# Designing an antibody against ribosome-binding factor A

Our target is ribosome-binding factor A from a Gammaproteobacteria bacterium: MPKEFGRHERIAGSVQRGLAQLLSSEVNDPRVAGLTVTEVRVSSDCRHANVFVTKMTKATDQDIEDILEGIGRASGFLRSRLAKAMDLRRCPELHFEYDYNVQRASDLTALIDSVQPAEPESDG

Our starting antibody Fv, numbered sequentially along each chain, is: VH: QVQLQESGPGLVKPSETLSLTCTVSGGSISGYYWTWIRQPPGKGLEWIGYIGYGIITRYNPSLKSRVTISVDTSKSQFSLKLSSVTAADTAVYYCATPDSITFPPGYAASVWGHGTTVTVSS VL: DIQMTQSPSSVSASVGDRVTITCRASQGNYKRLAWYQQKPGKAPKLLIYAVDYLESGVPSRFSGSGSGTDFTLTISSLQPEDFATYYCQQLRVSSSTFGQGTKVEIK

The predicted pose of the binder on its target:
Amino acid sequence: MPKEFGRHERIAGSVQRGLAQLLSSEVNDPRVAGLTVTEVRVSSDCRHANVFVTKMTKATDQDIEDILEGIGRASGFLRSRLAKAMDLRRCPELHFEYDYNVQRASDLTALIDSVQPAEPESDG
Amino acid sequence: QVQLQESGPGLVKPSETLSLTCTVSGGSISGYYWTWIRQPPGKGLEWIGYIGYGIITRYNPSLKSRVTISVDTSKSQFSLKLSSVTAADTAVYYCATPDSITFPPGYAASVWGHGTTVTVSS
Amino acid sequence: DIQMTQSPSSVSASVGDRVTITCRASQGNYKRLAWYQQKPGKAPKLLIYAVDYLESGVPSRFSGSGSGTDFTLTISSLQPEDFATYYCQQLRVSSSTFGQGTKVEIK
Repeated sequence: MPKEFGRHERIAGSVQRGLAQLLSSEVNDPRVAGLTVTEVRVSSDCRHANVFVTKMTKATDQDIEDILEGIGRASGFLRSRLAKAMDLRRCPELHFEYDYNVQRASDLTALIDSVQPAEPESDG
Repeated sequence: QVQLQESGPGLVKPSETLSLTCTVSGGSISGYYWTWIRQPPGKGLEWIGYIGYGIITRYNPSLKSRVTISVDTSKSQFSLKLSSVTAADTAVYYCATPDSITFPPGYAASVWGHGTTVTVSS
Repeated sequence: DIQMTQSPSSVSASVGDRVTITCRASQGNYKRLAWYQQKPGKAPKLLIYAVDYLESGVPSRFSGSGSGTDFTLTISSLQPEDFATYYCQQLRVSSSTFGQGTKVEIK
């Protein structure tokens, strides 16, 4: 019986939902305020989770560095709360990465506008 | 798995532009970082820069004024242009990328090309 | 400007020895630190990512540790194939930096 099929994907969904709730309600660090969890990938052995986060507004390189430091320092706390909230016996270790997809879409729009004959807006 | 192959001229004259291409095959690494790294003879590795998500570029501050990295998605290629070269730009040039299926993802280069030697000489 | 300082610059060791290589970053960057092995004439090979996670196919005698600005690669029992040059890399959003390298040589 293949007990491992879909297990890491199911855990990924639970982690994503749990982190979204915890980030909105239990983390007061201003560096992590306004973060969205966009994707969670869990290793096949379920010991590690890559957690992709983003701001829904444009972030500078320094903002992203600060975000990753703040949420990274909180990773143990978040993992402990996830394990309890979801009744997981082995909650994966959390590794955070910034998801550039929102910023990529914004930067592409700004590039397109910059080649137009009209005066482009420089604010992103 | 993703495979990378550098191509371009092995000899470039001083003051000219070094132009290299990296061909990407065997993978689906969309949305990731495409990196150039070089190694002068007998010396260590030097990060040149990357292009991420097709449009986000970051360059080594010491090279920034001379470097352009770009992507041609129709050819599955990304490229390096380094202008106004001198003998100090003689090196082996590598293209590299993180593998999207390993964990954690990030900027760590798990996949490398073989490297191509570029000599800057009159 | 970010600097990565590796030490030692070289180490002379015998098969079976425990080898420790350190990197110091001029600024901290949570868990975005990698280690590479390079043999002459070859591209570098990723060993360790995120400070302490082994890349697939890397022998368990390799391990990474550290936090803040100080990081360590350890080879617990040196093998003949481990004679190579090792590099650390810090991966910041705006830029990335390699250490200058540590050559591990046969004694």

Every structure and binding effect here comes from computation rather than experiment.

## 1. Heavy-chain Y33→V + light-chain Y30→H

We begin with two tyrosines. Heavy-chain Y33 rests against target Y100, while light-chain Y30 touches target G72 and hydrogen-bonds to S75. For this pair of swaps, predicted binding is steady, so the start remains our working design.

Valine makes no lasting contact, and histidine bonds to target E69 instead. Gains and losses may roughly cancel.

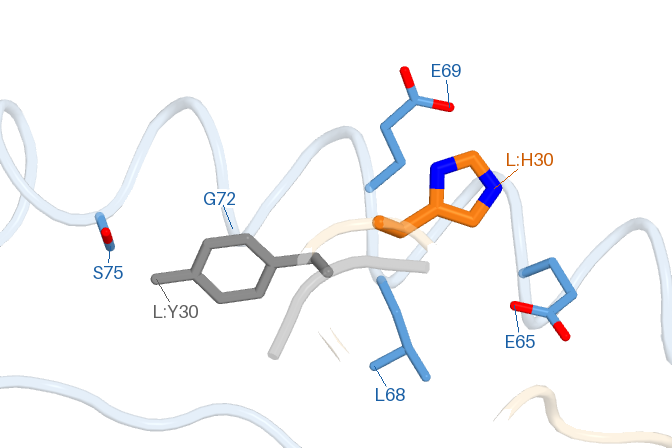
Light-chain Y30→H near target E69, G72 and S75, with the old side chain gray, the new one orange and target residues blue. Throughout, dashed lines are the polar contacts of just the one model drawn; the text follows the consensus of the predictions, so the two can differ.

## 2. Heavy-chain P104→G + light-chain Y53→I

The proline lies against target H95, and the tyrosine meets target H48, E93 and H95. The computed verdict: steady, so we keep neither swap.

Glycine's backbone bonds to target N50, perhaps offsetting the tyrosine's lost hydrogen bonds, while isoleucine still covers H95.

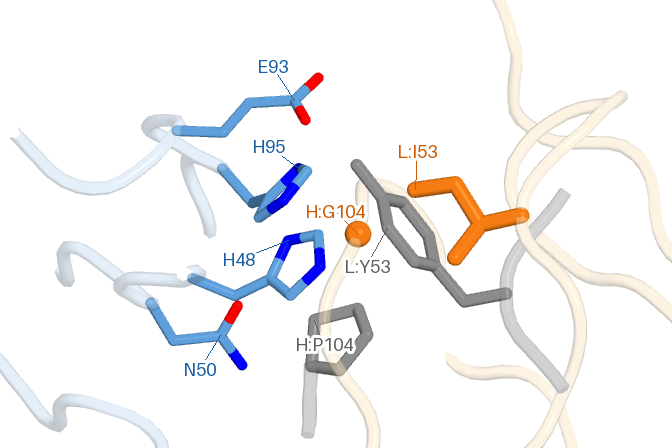
Heavy-chain P104→G + light-chain Y53→I near target H48, N50, E93 and H95.

## 3. Heavy-chain Y107→L

This tyrosine hydrogen-bonds to target Y100. Bottom line on leucine: predicted binding is about the same, and the working design stays.

Leucine makes no lasting contact, which suggests that bond is dispensable.

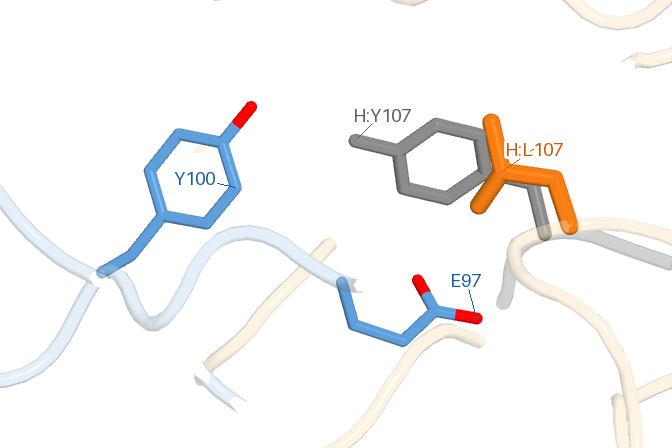
Heavy-chain Y107→L near target E97 and Y100.

## 4. Heavy-chain F103→W + light-chain R32→T

The phenylalanine sits on target H48, A49 and N50, and the arginine forms a salt bridge with target E65. This variant is predicted to bind less strongly.

Its placement is too uncertain to read contacts from. Extra ring bulk or the lost charge could be responsible.

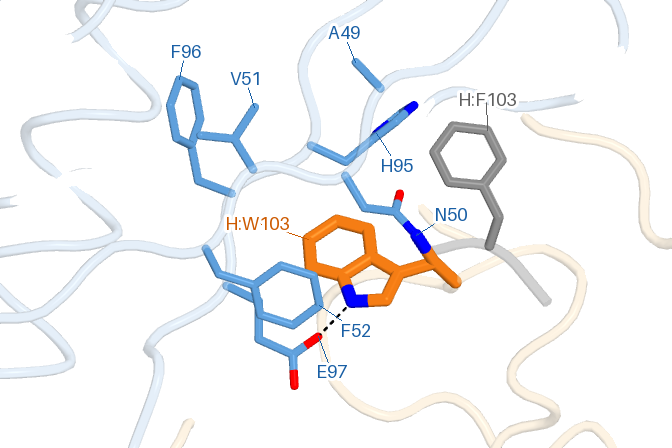
Heavy-chain F103→W near target N50, F52 and H95.

## 5. Heavy-chain Y33→R + heavy-chain F103→R

Now arginines replace the rings on target Y100 and on the target's H48–N50 stretch. Evaluated together, they are expected to bind more weakly than the working design.

Again, no reliable pose emerges. Flexible, charged side chains may be poor substitutes for aromatic packing.

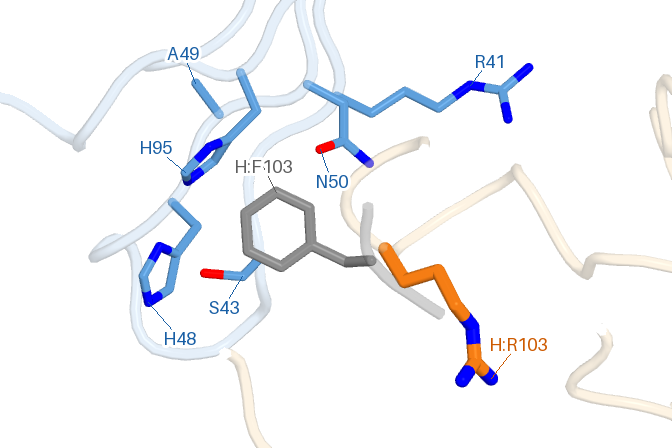
Heavy-chain F103→R near target R41, H48 and N50.

## 6. Heavy-chain G54→S

This CDR-H2 glycine has no lasting target contact. For serine, predicted binding is higher, and this becomes the working design.

Serine nestles against target Y100 and N101, hydrogen-bonding to N101's side chain and backbone. Its neighbours rearrange too: heavy-chain Y33 and Y53 leave target Y100 and bond to E97 and E39, respectively. A small hydroxyl plausibly anchors the loop, though the rearrangement may also contribute.

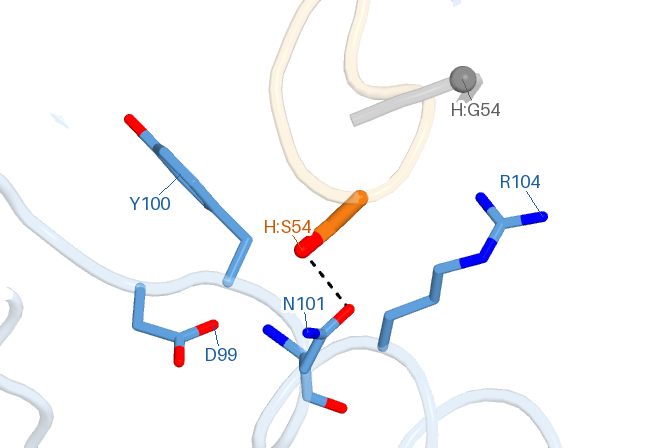
Heavy-chain G54→S near target Y100, N101 and R104, with the old binder laid onto the new pose.

## 7. Heavy-chain F103→A + light-chain R32→I

The phenylalanine now touches target R41 and N50, and the arginine pairs with target E97. The computed verdict: greatly worsened binding.

We get no dependable pose. Removing both a ring and a salt bridge probably costs too much, but we cannot divide the blame.

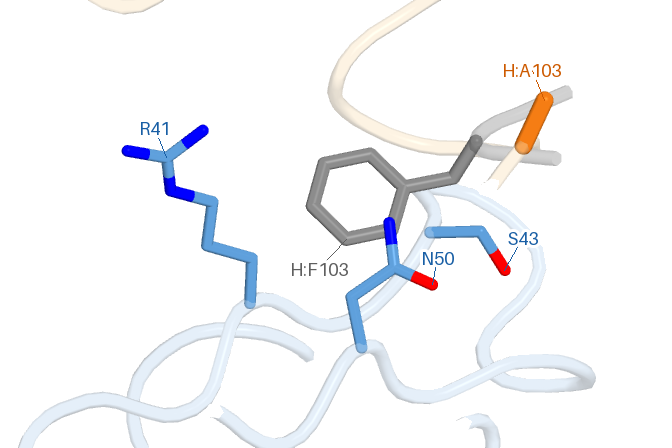
Heavy-chain F103→A near target R41, S43 and N50.

## 8. Heavy-chain Y53→R + light-chain Y53→N

Heavy-chain Y53 bonds to target E39 and touches F52 and D99. Light-chain Y53 lies against target H48, E93 and H95. Bottom line: improved predicted binding, and both swaps join the working design.

Arginine makes a salt bridge with target E39, despite the positive R41 nearby, while asparagine keeps contact with target H48. The charge pair may help, but neither swap is tested alone.

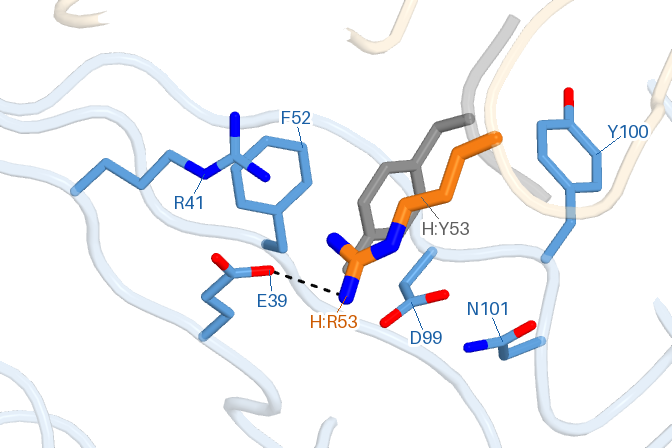
Heavy-chain Y53→R near target E39, R41 and F52.

## 9. Heavy-chain Y33→L + light-chain Y49→R

Heavy-chain Y33 bonds to target E97, while light-chain Y49, in the framework, only grazes target H48 and H95. This variant is expected to bind far less strongly.

Neither newcomer holds a contact, and heavy-chain R53, S54 and G106 lose their links to target E39, R104 and E97. The disruption appears to spread across loops.

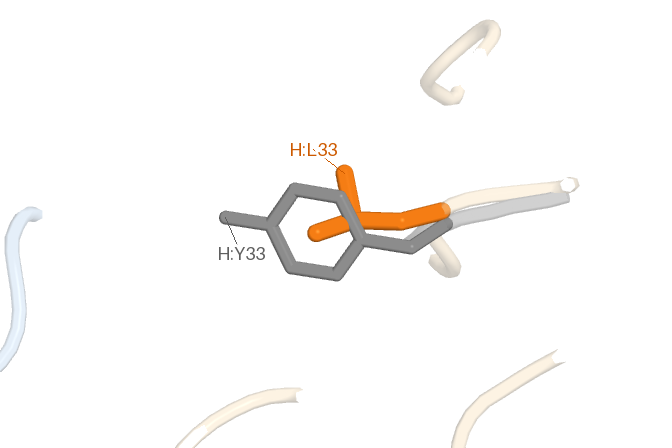
Heavy-chain Y33→L, with the old binder laid onto the new pose and no target residue close enough to draw.

## 10. Heavy-chain Y32→R

This CDR-H1 tyrosine bonds to target E39 and leans on R41 and F52. Evaluated alone, arginine gives weaker predicted binding than the working design.

It finds no stable partner. Target R41 likely accommodates a neutral ring better than another positive charge.

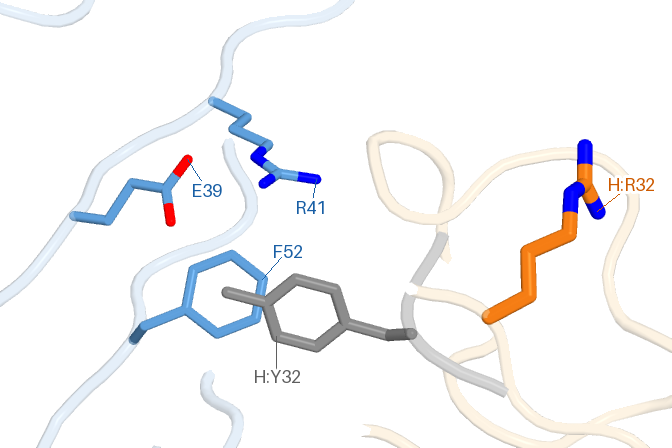
Heavy-chain Y32→R near target E39, R41 and F52.

## 11. Heavy-chain Y32→I + light-chain R92→E

Take that same tyrosine, plus an arginine that forms a salt bridge with target E65. For these swaps, modelled binding is far lower.

Isoleucine merely brushes target R41, and glutamate faces the negative E65. Lost ring packing and charge repulsion could both contribute.

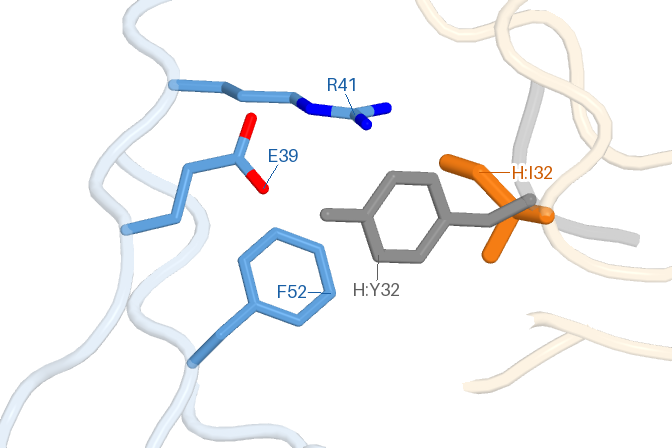
Heavy-chain Y32→I near target E39, R41 and F52.

## 12. Heavy-chain P104→H + heavy-chain P105→K

In CDR-H3, P104 skims target N50 and E97, and P105 rests on target H95. The computed verdict: worsened binding.

Histidine takes over the H95 contact, lysine finds no partner, and heavy-chain G106 loses its backbone bond to target E97. The prolines may be holding this loop in shape.

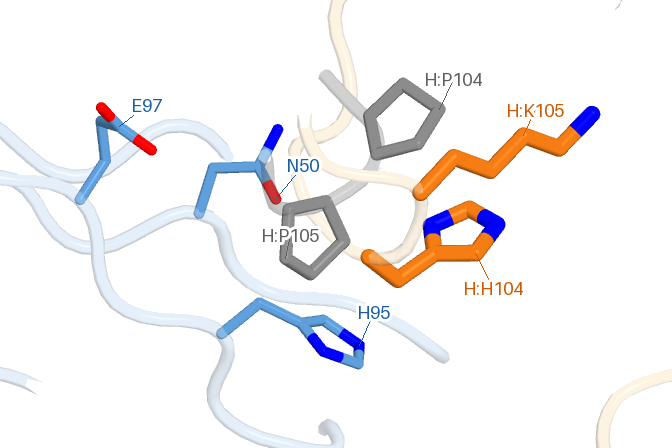
Heavy-chain P104→H + P105→K near target N50, H95 and E97.

## 13. Heavy-chain P105→Y + heavy-chain G106→Y

Here tyrosines replace the proline on target H95 and the glycine bonded to target E97. Bottom line: much poorer predicted binding.

Heavy-chain Y105 holds no contact, yet Y106 meets target H95 and F96, and other contacts appear elsewhere. Those gains don't explain the result; strain in the loop might.

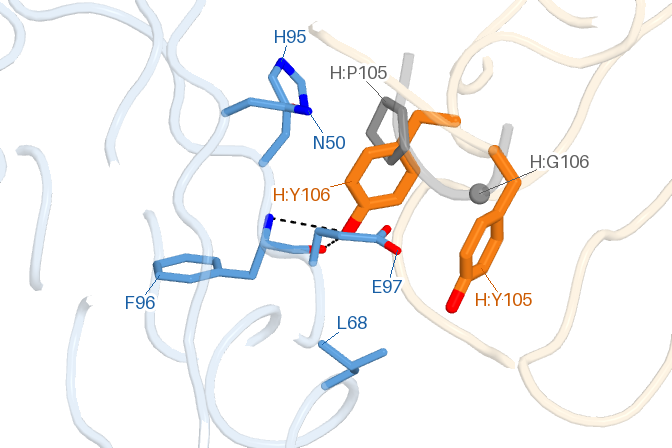
Heavy-chain P105→Y + G106→Y near target H95, F96 and E97.

## 14. Light-chain R32→W

In the working design, this arginine pairs with target E65 and touches L68. The tryptophan variant is predicted to bind less strongly.

Tryptophan touches both residues but cannot form the salt bridge, so charge seems to matter more than bulk here.

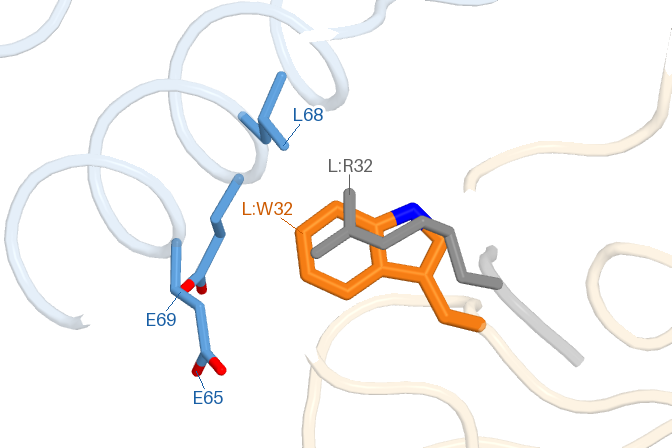
Light-chain R32→W near target E65, L68 and E69.

## 15. Heavy-chain Y32→E + heavy-chain P105→M

We return to the tyrosine on target E39, R41 and F52, and the proline on target H95. Evaluated together, these swaps give weaker modelled binding than the working design.

Glutamate settles on nothing, and methionine only grazes target H95 and E97. Losing either ring could account for the drop.

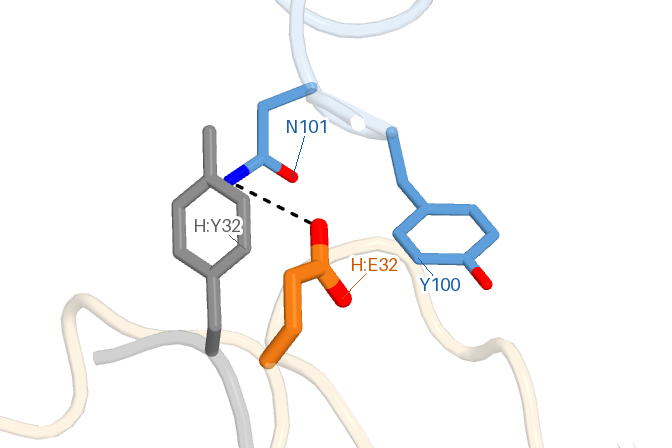
Heavy-chain Y32→E near target Y100 and N101, with the old binder laid onto the new pose.

## 16. Heavy-chain P105→I

What if only the proline on target H95 changes? For isoleucine, predicted binding is lower.

It leaves H95 and just brushes target N50 and E97. No replacement we have seen keeps that packing, which suggests proline's shape matters more than hydrophobicity.

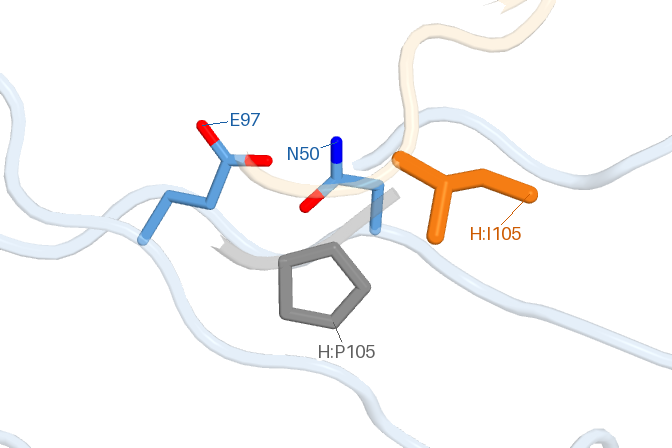
Heavy-chain P105→I near target N50 and E97, with the old binder laid onto the new pose.

## 17. Heavy-chain G52→N + light-chain V51→A

Neither the glycine nor the valine has a lasting target contact. The computed verdict: improved binding, so we keep both swaps.

Asparagine only skims target Y100, and alanine makes no contact. Elsewhere, light-chain N53 gains a hydrogen bond to target E93, while light-chain R32 leaves target L68. Direct contacts explain little, so the benefit may come from how the loops settle.

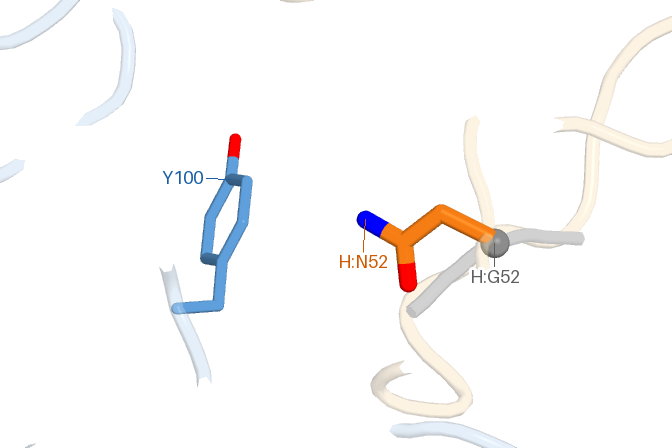
Heavy-chain G52→N near target Y100, with the old binder laid onto the new pose.

## What this target wants

That last design is our best, predicted to bind far more strongly than the start. It carries heavy-chain G52→N + Y53→R + G54→S and light-chain V51→A + Y53→N.

Here is its sequence: VH: QVQLQESGPGLVKPSETLSLTCTVSGGSISGYYWTWIRQPPGKGLEWIGYINRSIITRYNPSLKSRVTISVDTSKSQFSLKLSSVTAADTAVYYCATPDSITFPPGYAASVWGHGTTVTVSS VL: DIQMTQSPSSVSASVGDRVTITCRASQGNYKRLAWYQQKPGKAPKLLIYAADNLESGVPSRFSGSGSGTDFTLTISSLQPEDFATYYCQQLRVSSSTFGQGTKVEIK

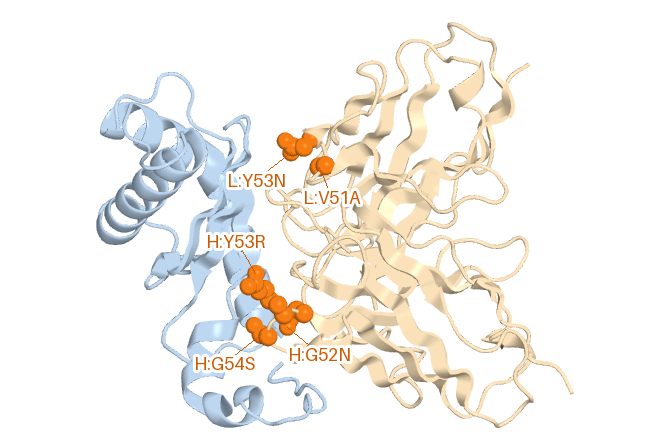
The final complex, with the target pale blue, the binder pale orange and side chains that differ from the start as orange spheres.

So what do the predictions favor? On the target's strands, they favor rings: heavy-chain Y32 on target R41 and F52, heavy-chain P105 on target H95, and heavy-chain F103 on target N50 and F52, though F103 is only ever changed in pairs. Target E97 takes hydrogen bonds from heavy-chain Y33 and the G106 backbone.

Along the target's acidic helix, they favor positive charge. Light-chain R32 and R92 pair with target E65, and heavy-chain R58 with target D61, while light-chain V93 packs alongside.

Near target N101, they favor a small polar side chain, heavy-chain S54, the only gain traced to a single swap. Beside it, heavy-chain I55 and I56 cover target R104 and Y100. The other retained swaps come in pairs, and heavy-chain R53's salt bridge is absent from the final model, so their individual worth is uncertain.

The predictions argue against stripping the rings from the target's strands, removing or reversing the positive charges facing target E65, and crowding heavy-chain P105 and G106 with larger side chains, even when that adds contacts.